User: The target is a STAS domain-containing protein from Amycolatopsis, and the site is a largely helical, mostly nonpolar surface.

Target sequence: MDRPAPVTQSVLVEPLDHLRPGARLVRARGGFHARTGIELMAVIDGQRAHALDLLILDLTEPGTFGAVALQIVVQIATELRRVGVGLRLVGSEQAVGSALTVAGVRSLVTLYGTAGEALRAR

Starting minibinder, 63 residues: NEAERRFLEITERELENIQPEFEKAMAKAGGANRRKIKAFMEMLKRQLRALIVQLKARIAANQ

Here is the predicted structure of the unmutated complex.
Amino acid sequence: MDRPAPVTQSVLVEPLDHLRPGARLVRARGGFHARTGIELMAVIDGQRAHALDLLILDLTEPGTFGAVALQIVVQIATELRRVGVGLRLVGSEQAVGSALTVAGVRSLVTLYGTAGEALRAR
Amino acid sequence: NEAERRFLEITERELENIQPEFEKAMAKAGGANRRKIKAFMEMLKRQLRALIVQLKARIAANQ
Repeated sequence: MDRPAPVTQSVLVEPLDHLRPGARLVRARGGFHARTGIELMAVIDGQRAHALDLLILDLTEPGTFGAVALQIVVQIATELRRVGVGLRLVGSEQAVGSALTVAGVRSLVTLYGTAGEALRAR
Repeated sequence: NEAERRFLEITERELENIQPEFEKAMAKAGGANRRKIKAFMEMLKRQLRALIVQLKARIAANQ
């Protein structure tokens, strides 16, 4: 019996193994600030113990995507690339995509409009 | 342009808030984790400062 379970107050994890083996959906609730970033990194580290193959990071819930959030995403992308885990982002091009472009790192990630699109992409 | 100026403003404000937010996180952490949190904080501060320099240069180039 799989239910989405909050790992922390700010971070939710949904195993998606029933749809795609090794897939995890992670959502950050509320804004991206220093404490949320620490919690998110710790949650992602914990997910690696569960045969992680694809992480889908859903950024649609935070209202503002700022520089701290951007740097946390870059850190996650760098670490997951190092260990061969796929990373897919969910968020709007206007908020998330624009920020990544302004910071010069848009090509580092793949951005989807919905979690369903991110999960089904080849 | 407008997107760059908005992002610069957000970045500067976030940089000012990093220290107080991380002090709250460090106060809740056990001893070993405090060093990891501090290292993460210092890395973020460096990266935001570098981003501010980049954004200011790009805005100046675009007038």

How do they meet?

Model: All structures and binding effects here are computed estimates, untested by experiment. The binder's two helices lie across three stretches of the target: Ala34 to Met41, Phe65 to Gln75, and Ala99 to Gly104.

User: In the first round, binder Gln47 in helix 2 rests against target Gln71. If the design acquires Gln47Lys, which way does binding move?

Model: Upward, most likely, making this the best design so far. Lys47 keeps the Gln71 contact, and binder Gln54 gains a hydrogen bond to the target's Ala103 backbone. The helix may settle differently, though the cause is unclear.

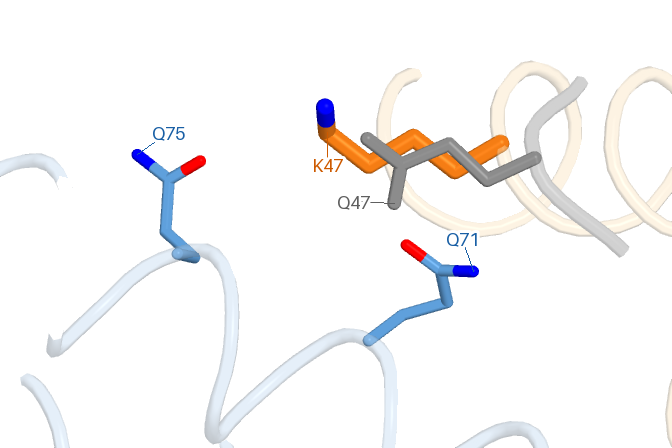
Gln47Lys beside target Gln71 and Gln75, with the old side chain gray, the new one orange and target residues blue. Only one of the repeated predictions is pictured each time, with dashes for its possible hydrogen bonds; the text goes by what most predictions agree on, which may be fewer bonds.

User: Binder Arg58, late in helix 2, hydrogen-bonds to the target's Val102 backbone. How does Arg58Pro compare with the best design so far?

Model: It probably underperforms, so Arg58 stays. Proline makes no lasting target contact, cannot donate that bond and may distort the helix.

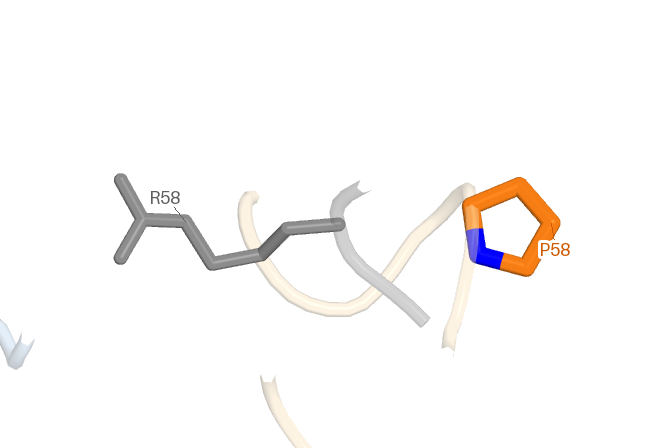
Arg58Pro, with the old binder laid onto the new pose and no target residue near enough to draw.

User: Binder Leu55 in helix 2 grazes target Val102. Will Leu55Asp bind worse?

Model: Yes, far worse by prediction, and it is dropped. No reliable bound arrangement emerges. Aspartate may be costly beside a nonpolar patch, or may destabilize the binder's helix.

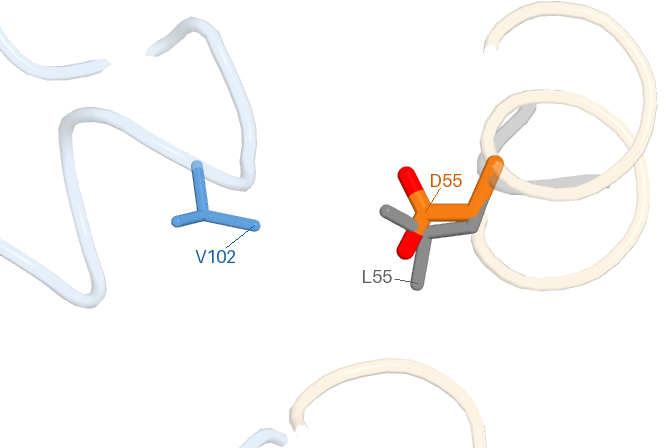
Leu55Asp with target Val102.

User: Binder Glu21 in helix 1 touches target Ala34 and hydrogen-bonds to its backbone. Is Glu21Met stronger, weaker or unchanged?

Model: Unchanged, as modelled, so Glu21 stays. Methionine lies against target His33 and Ala34, perhaps making up in packing for the lost bond.

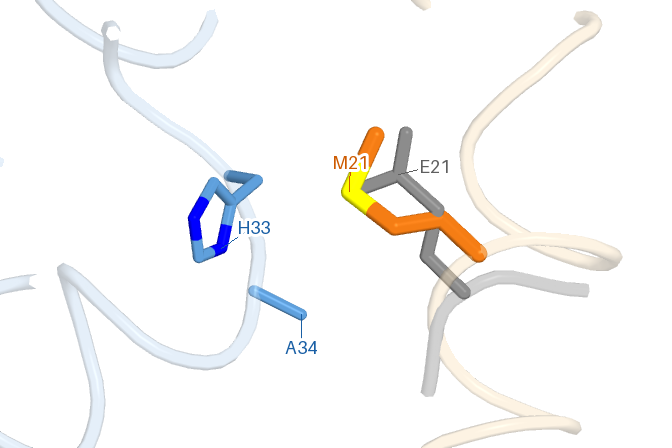
Glu21Met with target His33 and Ala34.

User: In helix 2, binder Leu44 brushes target Val68, Gln71 and Ile72, while binder Leu51 meets target Ala103. What's the likely effect of Leu44Glu/Leu51Val?

Model: Likely a large loss, so both leucines stay. The binder's placement becomes uncertain. Burying a charge or shortening a contact could be responsible, and the pair does not separate them.

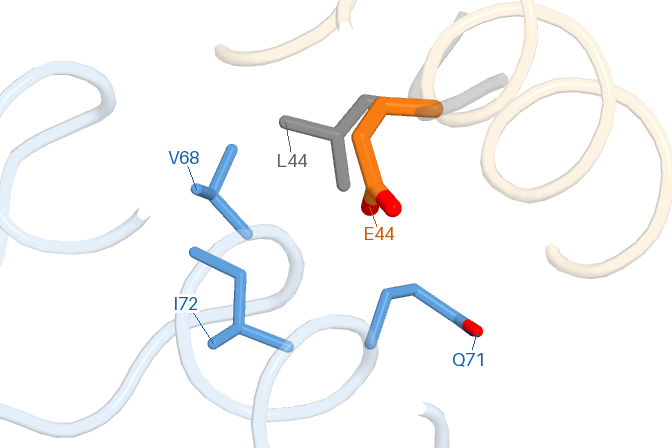
Leu44Glu, laid onto the earlier design's pose, with target Val68, Gln71 and Ile72.

User: Binder Phe40 in helix 2 covers target Gly37, Ile38, Met41 and Ile72. Does Phe40Ser lose affinity?

Model: Yes, predicted affinity falls, and it is set aside. Serine has no steady partner, and binder Ile37 loses target Ile38, although binder Leu44 gains target Gln71. Serine is presumably too small and polar for this hydrophobic patch.

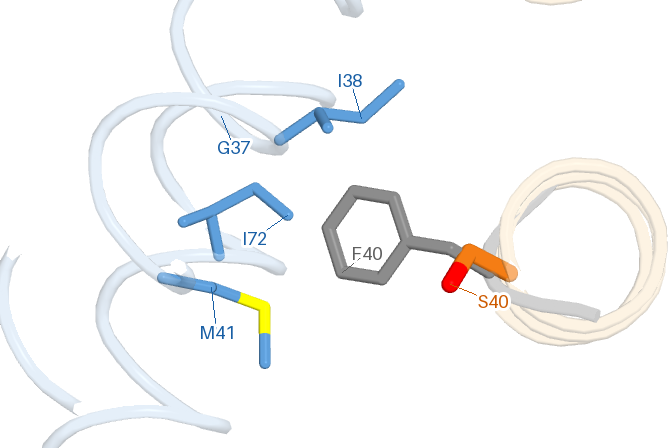
Phe40Ser with target Gly37, Ile38, Met41 and Ile72.

User: Binder Ile18 in helix 1 contacts target Val68. Where would Ile18Ala move binding?

Model: Probably nowhere, so Ile18 remains. Alanine gives up that contact, and binder Leu48 loses target Gln71. In possible compensation, binder Leu44 reaches target Ala34, and binder Lys28 no longer sits near the similarly charged target Arg35.

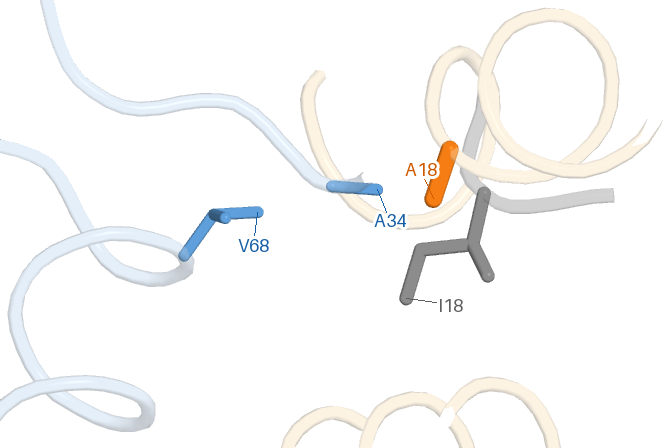
Ile18Ala with target Ala34 and Val68.

User: Binder Thr11 in helix 1 sits against target Ala67. Evaluate Thr11Met.

Model: It probably falls far short of the best design so far, which keeps Thr11. No convincing complex forms in the prediction, suggesting too little room for a long side chain.

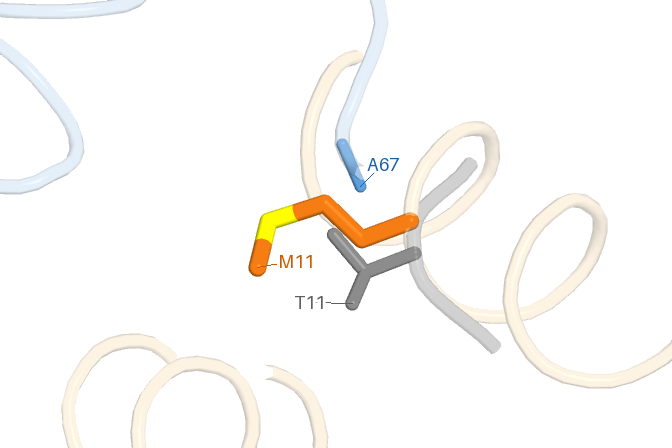
Thr11Met with target Ala67.

User: Binder Ile10 in helix 1 skims target Gly66. Is Ile10His going to bind worse?

Model: No, about equally in the prediction, and Ile10 stays. Histidine lightly touches target Thr64 and Gly66, while binder Phe7 loses target Leu70. The position seems peripheral enough to accept a polar ring.

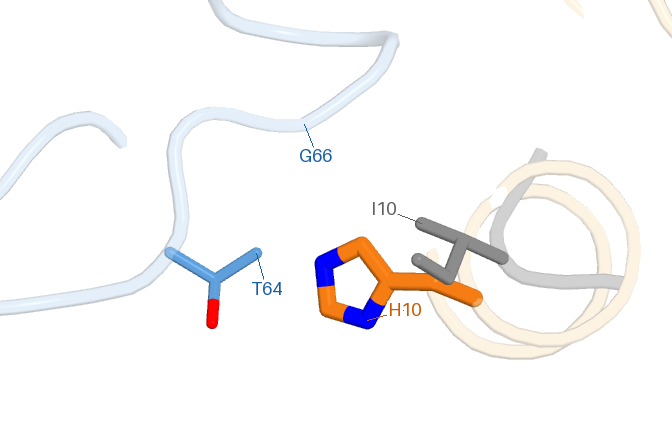
Ile10His with target Thr64 and Gly66.

User: Binder Glu14 in helix 1 contacts target Gly66, Ala67 and Val68, hydrogen-bonding to the backbone of the latter two. Sort Glu14Leu: stronger, weaker or no change?

Model: A far weaker predicted binder, so Glu14 stays. The variant cannot be placed with confidence. A carboxylate suits the exposed backbone NH groups at the start of a helix, so leucine probably removes an anchor.

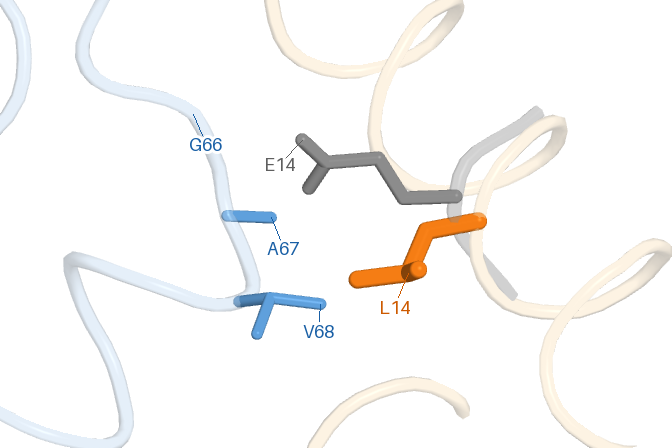
Glu14Leu, laid onto the earlier design's pose, with target Gly66, Ala67 and Val68.

User: In helix 2, binder Phe40 covers the patch around target Ile38, and binder Gln54 bonds to the target's Ala103 backbone. What should Phe40Leu/Gln54Ile do?

Model: Likely improve binding, and it becomes the best design so far. Leu40 retains target Ile38, Met41 and Ile72, and binder Leu44 now engages Ile72 too. Ile54 has no persistent target contact. Leucine may fit better, or isoleucine may support the fold, but neither can be credited alone.

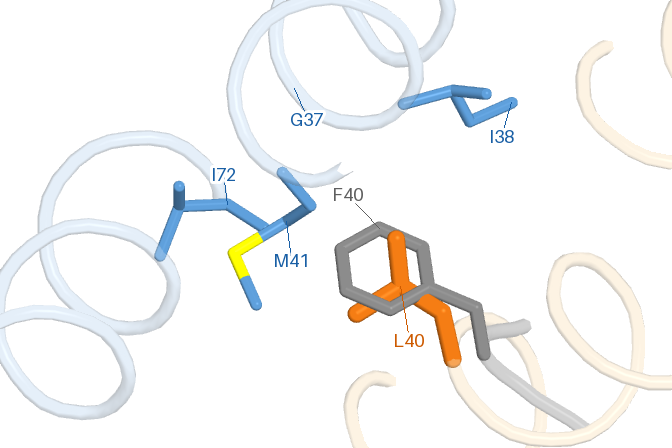
Phe40Leu with target Gly37, Ile38, Met41 and Ile72.

User: Binder Phe7 in helix 1 spans target Gly66, Ala67, Ala99 and Val102. Does Phe7Leu cost affinity?

Model: No, predicted affinity is preserved, though Phe7 is kept. Leucine holds only Val102; binder Glu14 gains packing against target Ala67, and binder Leu48 loses target Val68. A smaller hydrophobic residue apparently suffices.

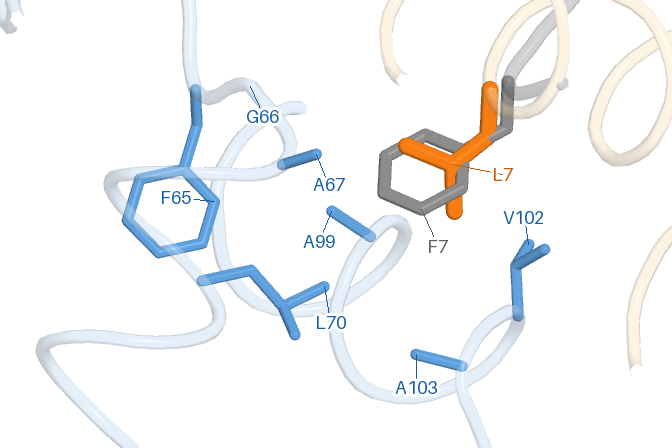
Phe7Leu with target residues including Gly66, Ala67, Ala99 and Val102.

User: Binder Met26 in helix 1 has no regular target partner. Which direction would Met26Glu take binding?

Model: It probably stays flat, so Met26 remains. Glutamate finds no partner either, which may explain the indifference.

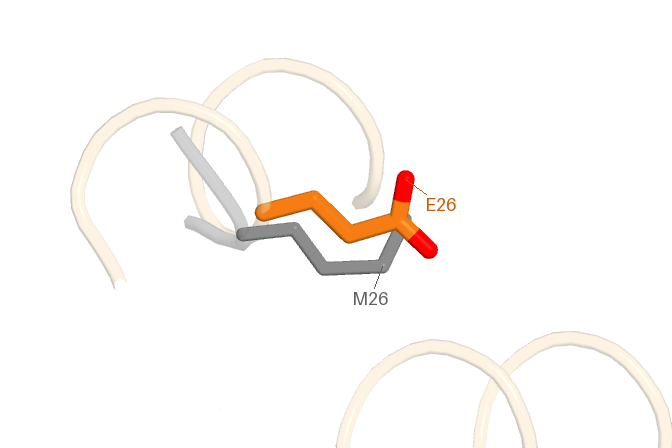
Met26Glu, with no target residue near enough to draw.

User: In helix 2, binder Ile37 touches target Ile38, and binder Leu48 meets target Ala67 and Val68. How does Ile37Val/Leu48Glu measure up?

Model: It probably underperforms by a wide margin, and neither substitution is kept. The binder finds no dependable position. A charge against nonpolar residues is a plausible cause, but valine's share is unknown.

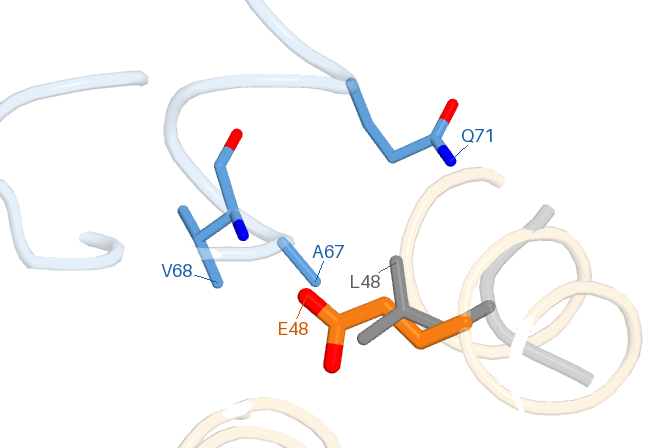
Leu48Glu with target Ala67, Val68 and Gln71.

User: Binder Lys47 lies against target Gln71. Will Lys47Asn bind worse?

Model: No, it is expected to bind about equally, and Lys47 carries on. Asparagine keeps the contact and adds a hydrogen bond to Gln71, so positive charge seems unnecessary. The contacts do not explain why glutamine fares less well.

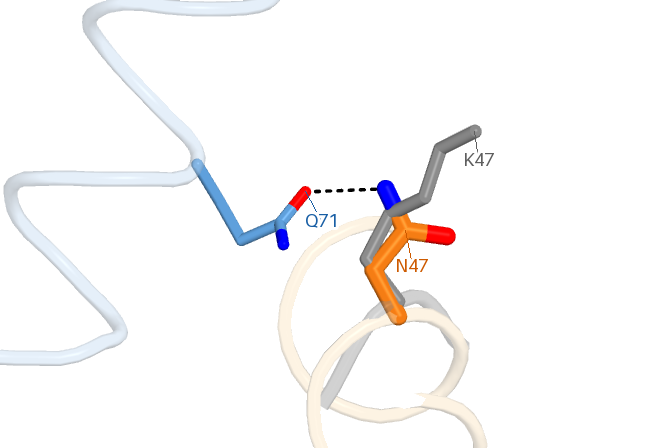
Lys47Asn with target Gln71.

User: Binder Ala25 in helix 1 only just reaches target Ile38. Does Ala25Glu count as stronger, weaker or unchanged?

Model: Stronger by prediction, and it becomes the best design so far. Glu25 rests against target Arg35 and Ile38 and forms a salt bridge with Arg35. That pairing probably outweighs binder Glu21's lost contact with target Ala34.

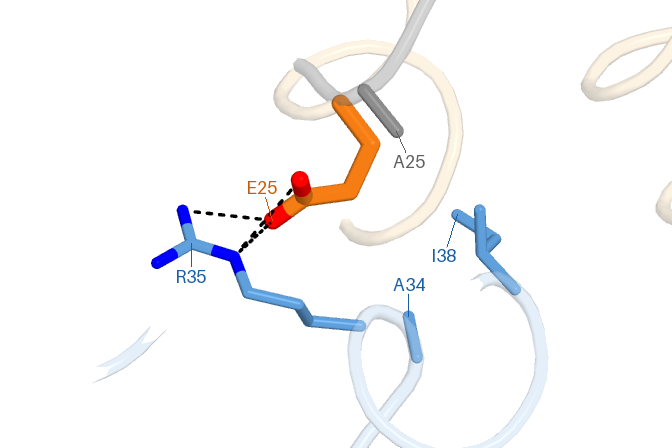
Ala25Glu with target Ala34, Arg35 and Ile38.

User: Binder Ile37 in helix 2 contacts target Ile38. What effect is expected from Ile37Trp?

Model: Likely a large loss, so Ile37 stays. Tryptophan reaches target Ala34, Arg35 and Ile38, and binder Glu21 gains a bond to the Ala34 backbone. However, binder Phe22 and Glu25 lose target Ile38, and binder Leu40 loses target Ile72. The bulky ring seems to displace its neighbors.

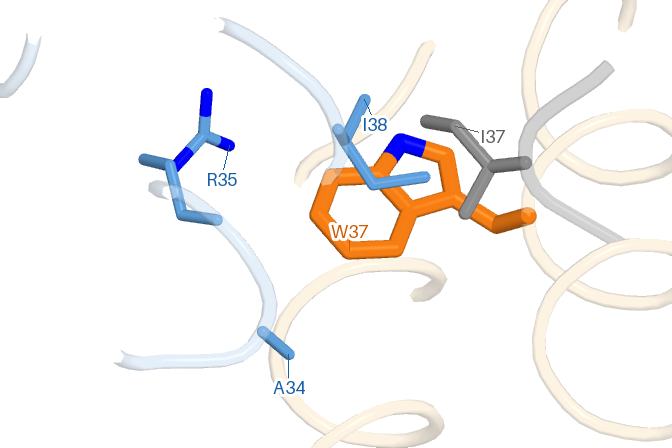
Ile37Trp with target Ala34, Arg35 and Ile38.

User: Which design ranks highest overall?

Model: The one carrying Ala25Glu/Phe40Leu/Gln47Lys/Gln54Ile. It is predicted to bind far better than the start, with a confidently modelled interface.

Its sequence: NEAERRFLEITERELENIQPEFEKEMAKAGGANRRKIKALMEMLKRKLRALIVILKARIAANQ

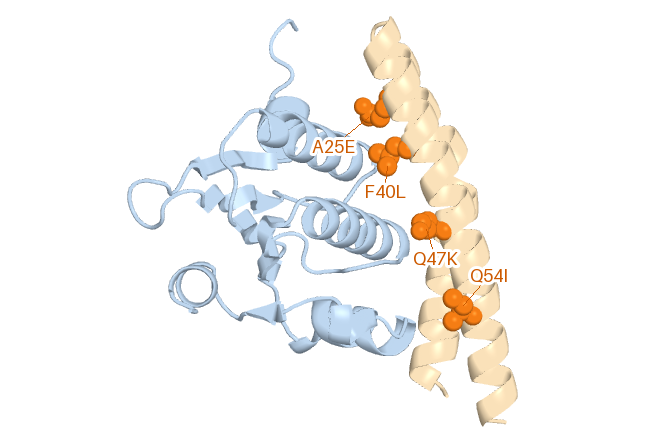
The final complex, with the target pale blue, the binder pale orange and side chains that differ from the start as orange spheres.

User: What does this target want from a binder?

Model: The predictions favor a closely fitted hydrophobic face with a few polar anchors. Binder Phe22, Ile37 and Leu40 gather around target Ile38, while binder Leu44, Leu48 and Leu51 continue the face across target Ile72, Ala67, Val68 and Ala103. Binder position 7 takes either phenylalanine or leucine against target Val102.

The favored anchors are binder Glu14 at the target's Ala67 and Val68 backbone, binder Arg58 at the Val102 backbone, and binder Glu25 opposite target Arg35. Lysine or asparagine suits binder position 47 beside target Gln71. Binder positions 10, 18, 21 and 26 each tolerate the one substitution tried.

The predictions argue against extra bulk at binder positions 11 and 37, a small polar residue at 40, leucine at 14, proline at 58 and aspartate at 55. Negative charge at 44 and 48 also looks best avoided, though that evidence comes only from paired substitutions.